The target is a pyridine nucleotide-disulfide oxidoreductase from a Thermoplasmata archaeon, or possibly one domain of it: MVVEKKEAISIIVYDNHFDKLMMPMIVAQGALAMGWEVNIFYTFFGLQGLMRKRNPKLPGMFRFFTGMIQKKMAKQKVMSYKEFMRSNIEMGAHIWACNMSMEMMGWKKKDMFEGVKVAGVAKYLDMSADASINLAFG

The starting binder is a nanobody (VHH): QVQLQESGGGLVQAGGSLRLSCVASGRTSSILSMVWFRQAPGKERKFVAAILPFFDLYAESVKGRFTISRDNAKNTVHLQMNSLKPEDTAVYYCHSIVRLSGEQYWGKGTQVTVSS

Computed backbone of the complex, before any changes:
Amino acid sequence: MVVEKKEAISIIVYDNHFDKLMMPMIVAQGALAMGWEVNIFYTFFGLQGLMRKRNPKLPGMFRFFTGMIQKKMAKQKVMSYKEFMRSNIEMGAHIWACNMSMEMMGWKKKDMFEGVKVAGVAKYLDMSADASINLAFG
Amino acid sequence: QVQLQESGGGLVQAGGSLRLSCVASGRTSSILSMVWFRQAPGKERKFVAAILPFFDLYAESVKGRFTISRDNAKNTVHLQMNSLKPEDTAVYYCHSIVRLSGEQYWGKGTQVTVSS
């Protein structure tokens, strides 16, 4: 028997730094485990986090490591984020790309993770009005 | 389709231990997560612990006392419950989320009763 979800979380992401992109992934996976509906809306610089071939910006502290160590750590963090994103989509998270931001950046849905949907601000507002928790990362 | 069956519940004295099991059957290769919830009489169902693709998660009330683990060879998830308190008395439910559809499946539950 499938139980309908009672709680919802709405998240807006508008920053492309690793920490700002990764925290929504952790929160989303926890919420999904708790039986919540999860909606994440990506806009402006956050939209970069939906691109399969682009990488989150790494925190400046990585500049203190040697080149090879620095590169290995950065690669591991980037791979973890993309795997996390795919996992959340597979678990039923609703991932929304802002259509206006896509037009401004020249980015297309075909270049984004499988399962990403396109919507405008009106959809984000609908999600947020019905959500028990609203979070912003940027 | 996924079916979940809990076992291992029972009556135990405060301070004691129990080990719950949840056996999954059917299309088990599609399972992404296994989660334990509990429901005390007259209360809403509450999250207890989860095995997720990238981390395990525990409710604050059970952290340090309960341990969730997986036996992939037997499609079984266990909940080791130590230092049990009367407040842990509830029906414990196993729950799963499946790949691609996000559909949720529940077991029928197993009763845990902790006497003082």
């Amino acid at each position: 028997m499938v139980v309908e979800k009672k709680e919802a979380i709405s998240i807006i992401v508008y920053d492309n730094h690793f920490d700002k992109l990764m925290m929504p992934m952790i929160v989303a996976q926890g919420a999904l485990a708790m039986g919540w509906e999860v909606n994440i809306f990506y806009t402006f610089f956050g939209l970069q986090g939906l691109m399969r071939k682009r990488n989150p910006k790494l925190p400046g502290m990585f500049r203190f490591f040697t080149g090879m160590i620095q590169k290995k750590m950065a690669k591991q963090k980037v791979m973890s984020y993309k795997e996390f994103m795919r996992s959340n989509i597979e678990m039923g998270a609703h991932i929304w790309a802002c259509n206006m931001s896509m037009e401004m950046m020249g980015w297309k849905k075909k270049d984004m993770f499988e399962g990403v949907k396109v919507a405008g601000v009106a959809k984000y507002l609908d999600m947020s009005a019905d959500a028990s928790i609203n979070l912003a990362f940027g | 389709q996924v079916q979940l069956q809990e076992s291992g519940g029972g009556l135990v004295q405060a301070g004691g231990s129990l080990r719950l099991s949840c056996v999954a059957s059917g299309r088990t290769s599609s399972i992404l997560s296994m989660v334990w919830f509990r429901q005390a009489p007259g209360k809403e169902r509450k999250f207890v612990a989860a095995i997720l693709p990238f981390f395990d998660l525990y409710a604050e009330s059970v952290k340090g006392r309960f341990t969730i683990s997986r036996d992939n060879a037997k499609n079984t998830v266990h909940l080791q419950m130590n230092s049990l308190k009367p407040e842990d008395t509830a029906v414990y439910y196993c729950h799963s989320i499946v790949r691609l559809s996000g559909e949720q499946y529940w077991g029928k539950g197993t009763q845990v009763t902790v006497s003082s």

The site is mostly helical. Target I26, Q29, G30, L32, A33 and M34 form one largely nonpolar stretch, E83, F84, S87, E90 and M91 form another, and G35, W36 and G92 lie in adjoining loops. Numbering runs sequentially along each chain, with no antibody scheme. All structures here are modeled, and every verdict on binding is a prediction drawn from them, not a measurement. Each design is compared with the parent sequence, meaning the best one so far.

The first design is L52I in CDR2, where the leucine rests against target Q29 and A33. It is predicted to be very harmful, and the model no longer places the binder reliably. Since isoleucine is just as large and greasy, the likely problem is its branching next to the backbone.

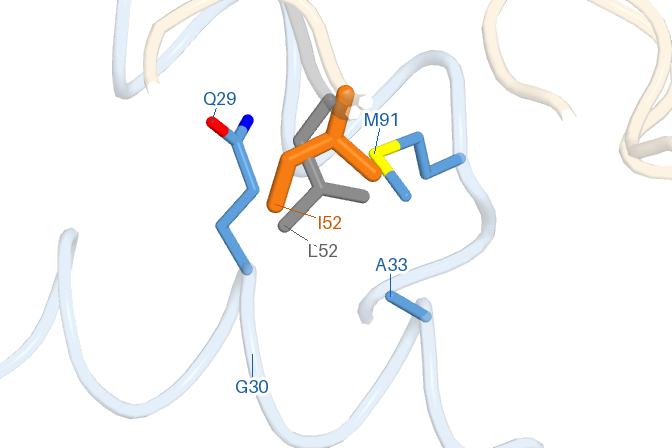
L52I near target Q29, G30, A33 and M91, with the old side chain gray, the new one orange and target residues blue. These views use one predicted model apiece and draw its polar contacts as dashes; only those that persist from model to model count as bonds in the text.

F54H+S101G changes a CDR2 phenylalanine lying against target E83, F84 and S87, along with a CDR3 serine that has no lasting contact. The pair is predicted to be helpful and enters the parent sequence. H54 still packs against E83 and F84, but also hydrogen bonds to S87, to the E83 backbone and, through its own backbone, to target Q29. G101 grazes target E90 and G92, and binder P53 now reaches S87. A polar ring plausibly suits this partly polar patch, though the two mutations cannot be credited separately.

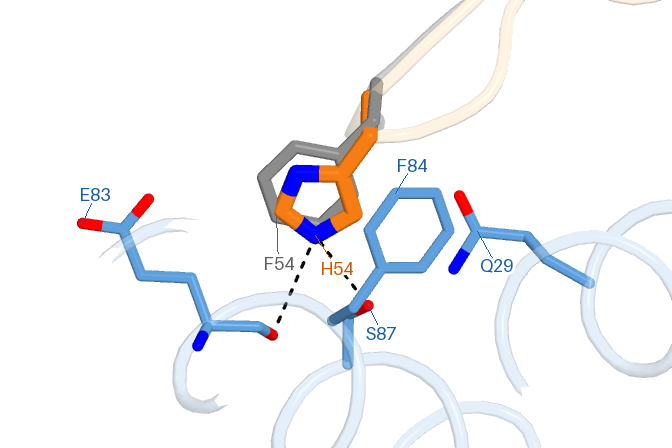
F54H among target Q29, E83, F84 and S87.

In CDR3, I97L alters a side chain that leans on target M91. The prediction is harmful. L97 only brushes target L32 and M91, suggesting that moving the branch loosens the fit.

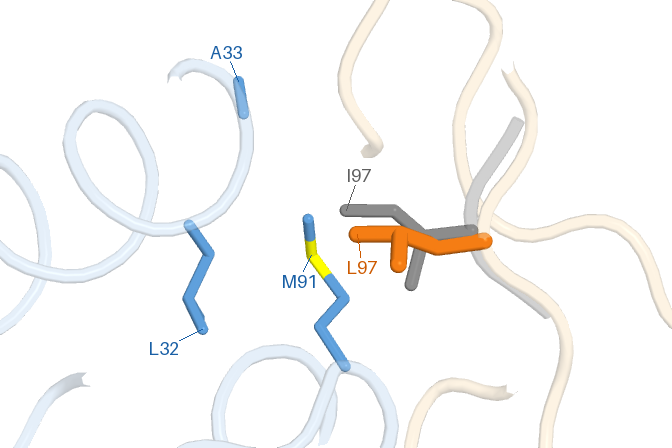
I97L beside target L32, A33 and M91.

R99Y replaces the CDR3 arginine that forms a salt bridge with target E90. This comes out as very harmful, with no trustworthy binding pose. Tyrosine has no positive charge to offer the glutamate, which probably explains the loss.

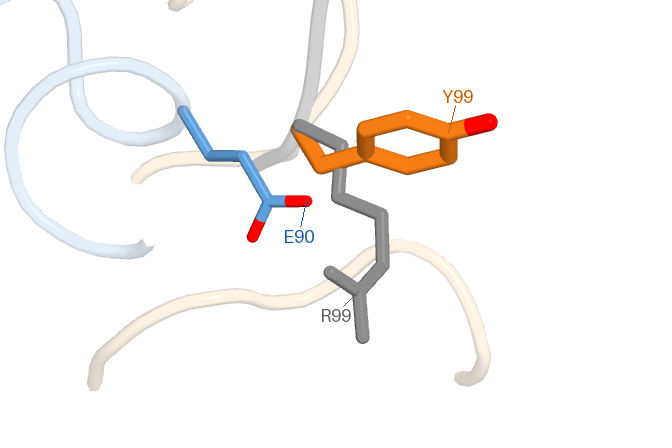
R99Y overlaid on the earlier design's pose, next to target E90.

A50K+G102S involves a CDR2 alanine in faint contact with target A33 and a CDR3 glycine whose backbone hydrogen bonds to that of target E90. Together they are predicted to be very harmful, and the binder's placement becomes uncertain. Both enlarge a small residue near the target, so either could be responsible.

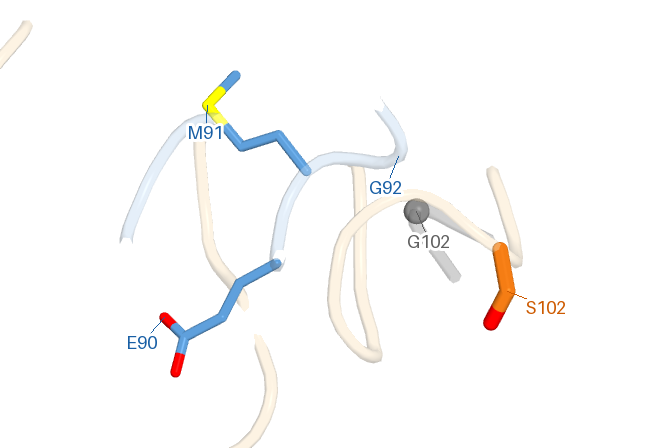
G102S overlaid on the earlier design's pose, with target E90, M91 and G92.

A50I changes only that alanine beside target A33. The predicted effect is very harmful, leaving no dependable complex to inspect. Since a nonpolar replacement fails on its own, this position may simply lack room for a larger side chain.

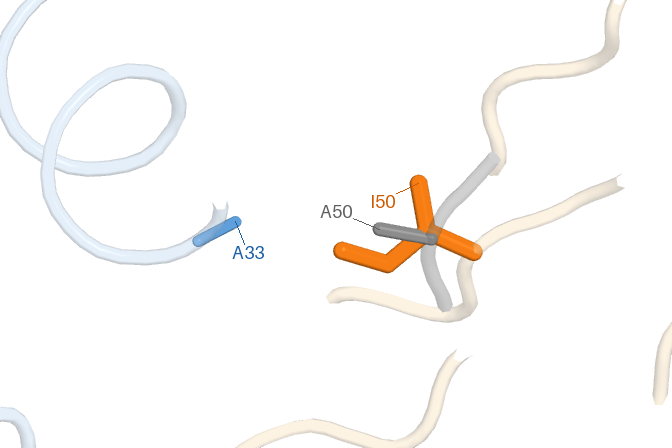
A50I next to target A33.

G102L changes only the glycine bonded to the target E90 backbone. It is predicted to do severe harm, and no clear pose emerges. A side chain here may obstruct the close approach of the backbones, or disfavor a loop shape that glycine allows.

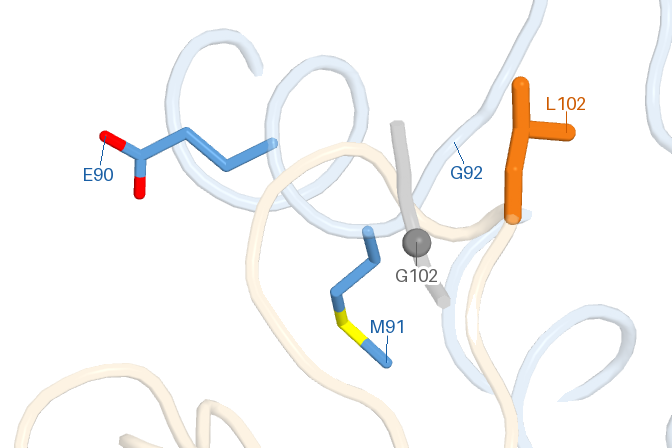
G102L overlaid on the earlier design's pose, with target E90, M91 and G92.

Back in CDR2, P53I replaces a proline nestled against target Q29, S87 and M91. The mutation is predicted to be very harmful. Without a reliable pose the cause is a guess, but proline's compact ring may both fit this spot and hold the loop in shape.

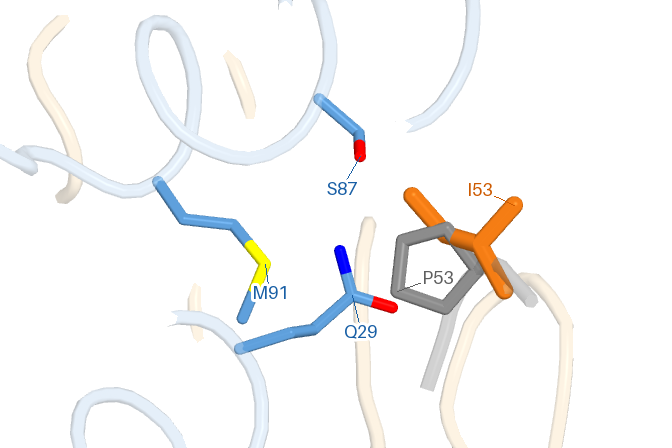
P53I among target Q29, S87 and M91.

L100N swaps a CDR3 leucine that only skims target E90. It is predicted to be helpful and is carried forward. N100 makes no persistent contact with the target, so the contacts do not explain the gain. Perhaps a polar residue is more comfortable at a position with so little to pack against.

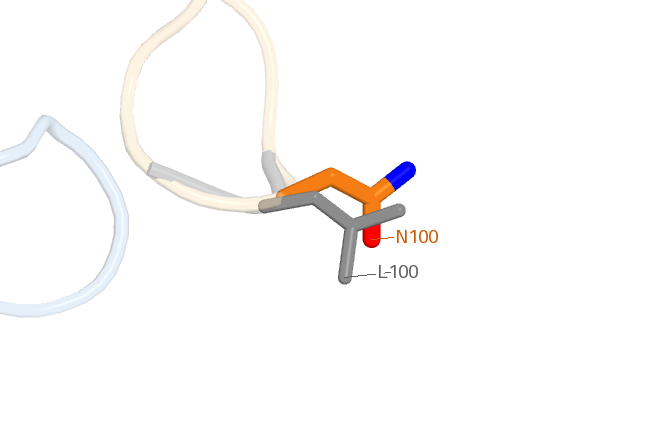
L100N, with no target residue close enough to be drawn.

L32P+G102T changes the binder's L32 in CDR1, which lies against target E90 and M91, and the glycine bonded to the E90 backbone. The combination is predicted to be very harmful, with no convincing placement of the binder. Proline could distort CDR1, but every other design replacing G102 fares as badly, so the cost of L32P is unknown.

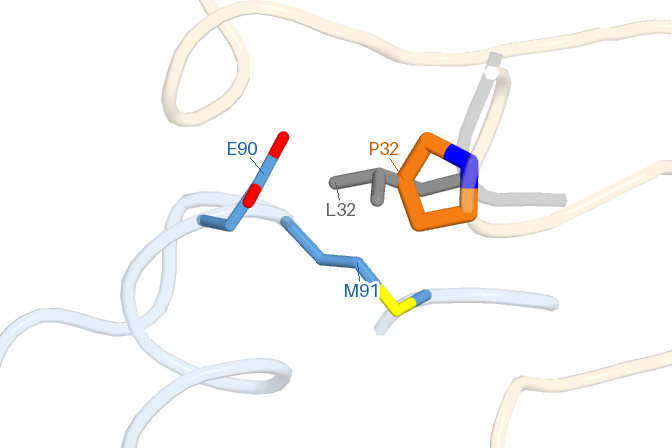
Binder L32P beside target E90 and M91.

P53L returns to the proline touching target Q29, S87 and M91. This one is predicted to be harmful, though less so than P53I. L53 packs against target E83 and F84 instead and makes a backbone hydrogen bond to Q29. Binder H54 gains a hydrogen bond to E83, but loses its packing there and its bonds to Q29 and S87. The loop appears to rearrange, consistent with proline positioning its neighbor.

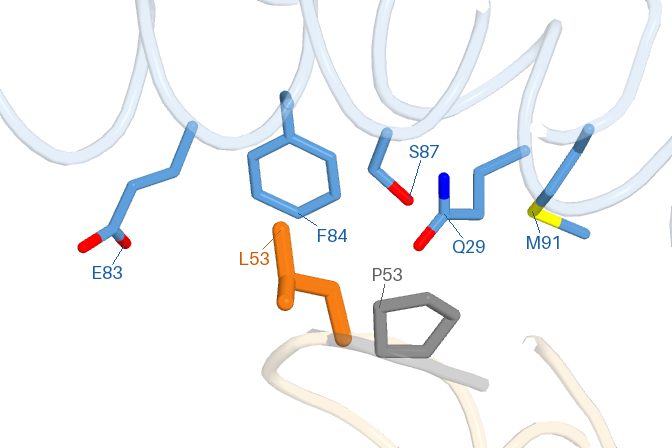
P53L with target Q29, E83, F84, S87 and M91.

F55W enlarges the CDR2 ring that sits against target I26, Q29 and F84. It is predicted to be harmless but no real improvement, so the parent sequence keeps F55. W55 holds on to I26 and F84 and hydrogen bonds to Q29. Meanwhile binder H54 loses its backbone bond to Q29, and binder L57 comes away from target G30. The gains and losses seem to cancel.

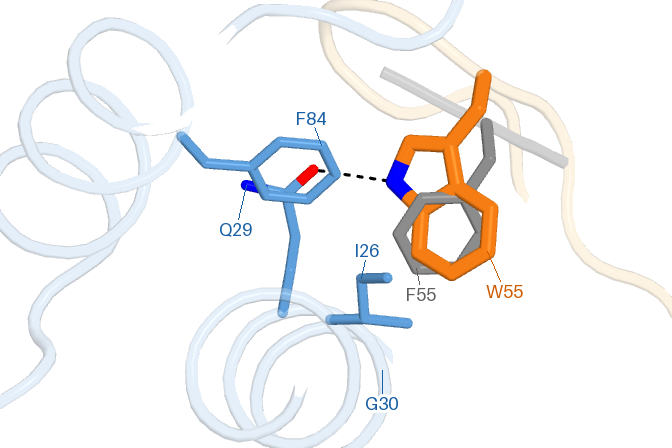
F55W against target I26, Q29, G30 and F84.

Q104R, near the end of CDR3, replaces a glutamine in glancing contact with target K6. The prediction is helpful, and R104 joins the parent sequence. It hydrogen bonds to the backbone of target L32, probably because arginine's longer side chain can carry a donor that far. Binder F47 also picks up target A33, and N100 forms a backbone-to-backbone bond with target E90, so the whole binder may sit more snugly.

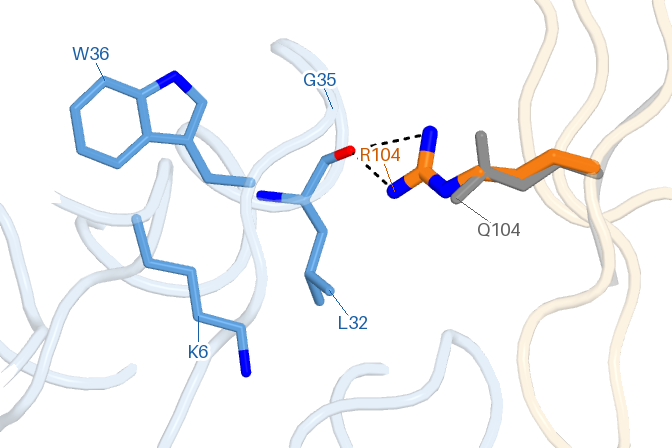
Q104R with target K6, L32, G35 and W36.

H54L+N100S changes the histidine that engages target Q29, E83, F84 and S87, plus the asparagine now bonded to the E90 backbone. The pair is predicted to be harmful. L54 preserves the packing and the backbone bond to Q29 but cannot hydrogen bond to S87, while S100 has no stable contact. Either lost bond could account for the result.

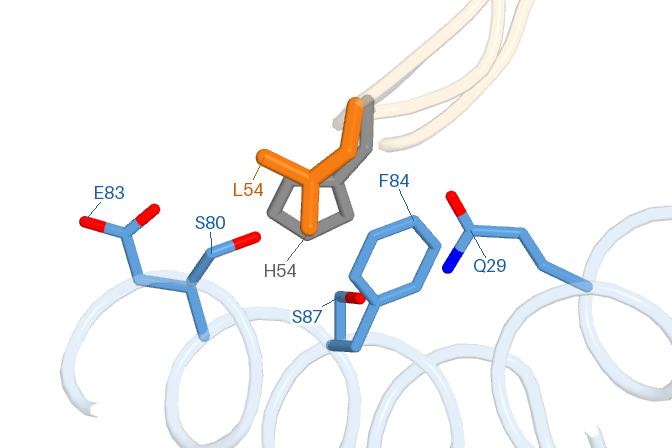
H54L among target Q29, S80, E83, F84 and S87.

F55S puts a small polar residue in place of the ring contacting target I26, Q29 and F84. It is predicted to be very harmful. S55 keeps no hold on the target, and binder P53 loses target S87. H54 meets target M79 but gives up its Q29 bond and E83 packing. Given that tryptophan is tolerated, a large ring here likely anchors the surrounding loop.

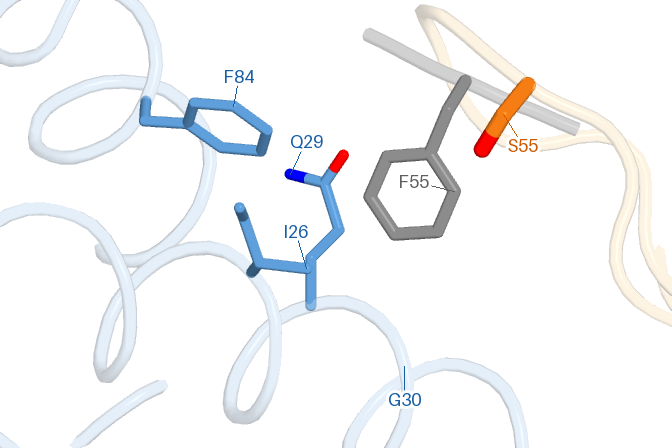
F55S near target I26, Q29, G30 and F84.

L57F+V98L enlarges a CDR2 leucine resting on target G30 and a CDR3 valine that just reaches target E90. The predicted result is harmful. F57 keeps G30 and adds target M34, while L98 remains marginal at E90. These contacts offer no clear reason for the loss, and neither mutation is tested alone.

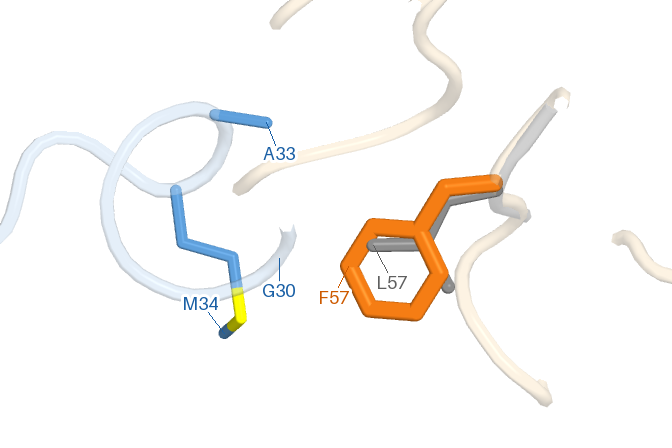
L57F beside target G30, A33 and M34.

The best design overall carries F54H+L100N+S101G+Q104R: QVQLQESGGGLVQAGGSLRLSCVASGRTSSILSMVWFRQAPGKERKFVAAILPHFDLYAESVKGRFTISRDNAKNTVHLQMNSLKPEDTAVYYCHSIVRNGGERYWGKGTQVTVSS

It is predicted to bind far better than the starting nanobody, although confidence in its modeled interface is only moderate.

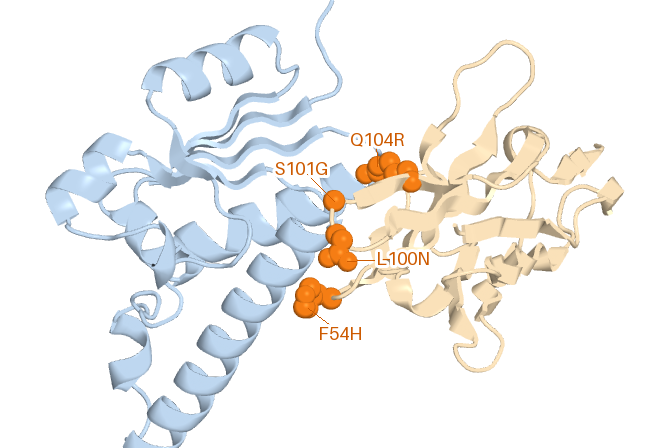
The whole final complex, with the target pale blue, the binder pale orange and side chains that differ from the start as orange spheres.

For this target, the predictions favor a closely fitted CDR2. That means leucine at 52, proline at 53 and a large aromatic at 55 against target I26 and F84. At 54 they lean toward histidine, which both packs and hydrogen bonds to target S87, though it is only ever changed alongside another residue. Framework F37 and F47 cover target M34 and binder L32 meets target E90 and M91, but none of these is tested alone.

In CDR3, the predictions favor isoleucine at 97 against target M91, arginine at 99 pairing with target E90, and arginine at 104 reaching the target L32 backbone. Asparagine at 100 and glycine at 102 supply backbone bonds to E90, with G101 between them. They argue against adding bulk at 50 or 102, removing the charge at 99, replacing P53 or shrinking F55. Even exchanging leucine and isoleucine is predicted to be harmful at 52 and 97, so this surface appears to need the right side-chain shape as well as hydrophobicity.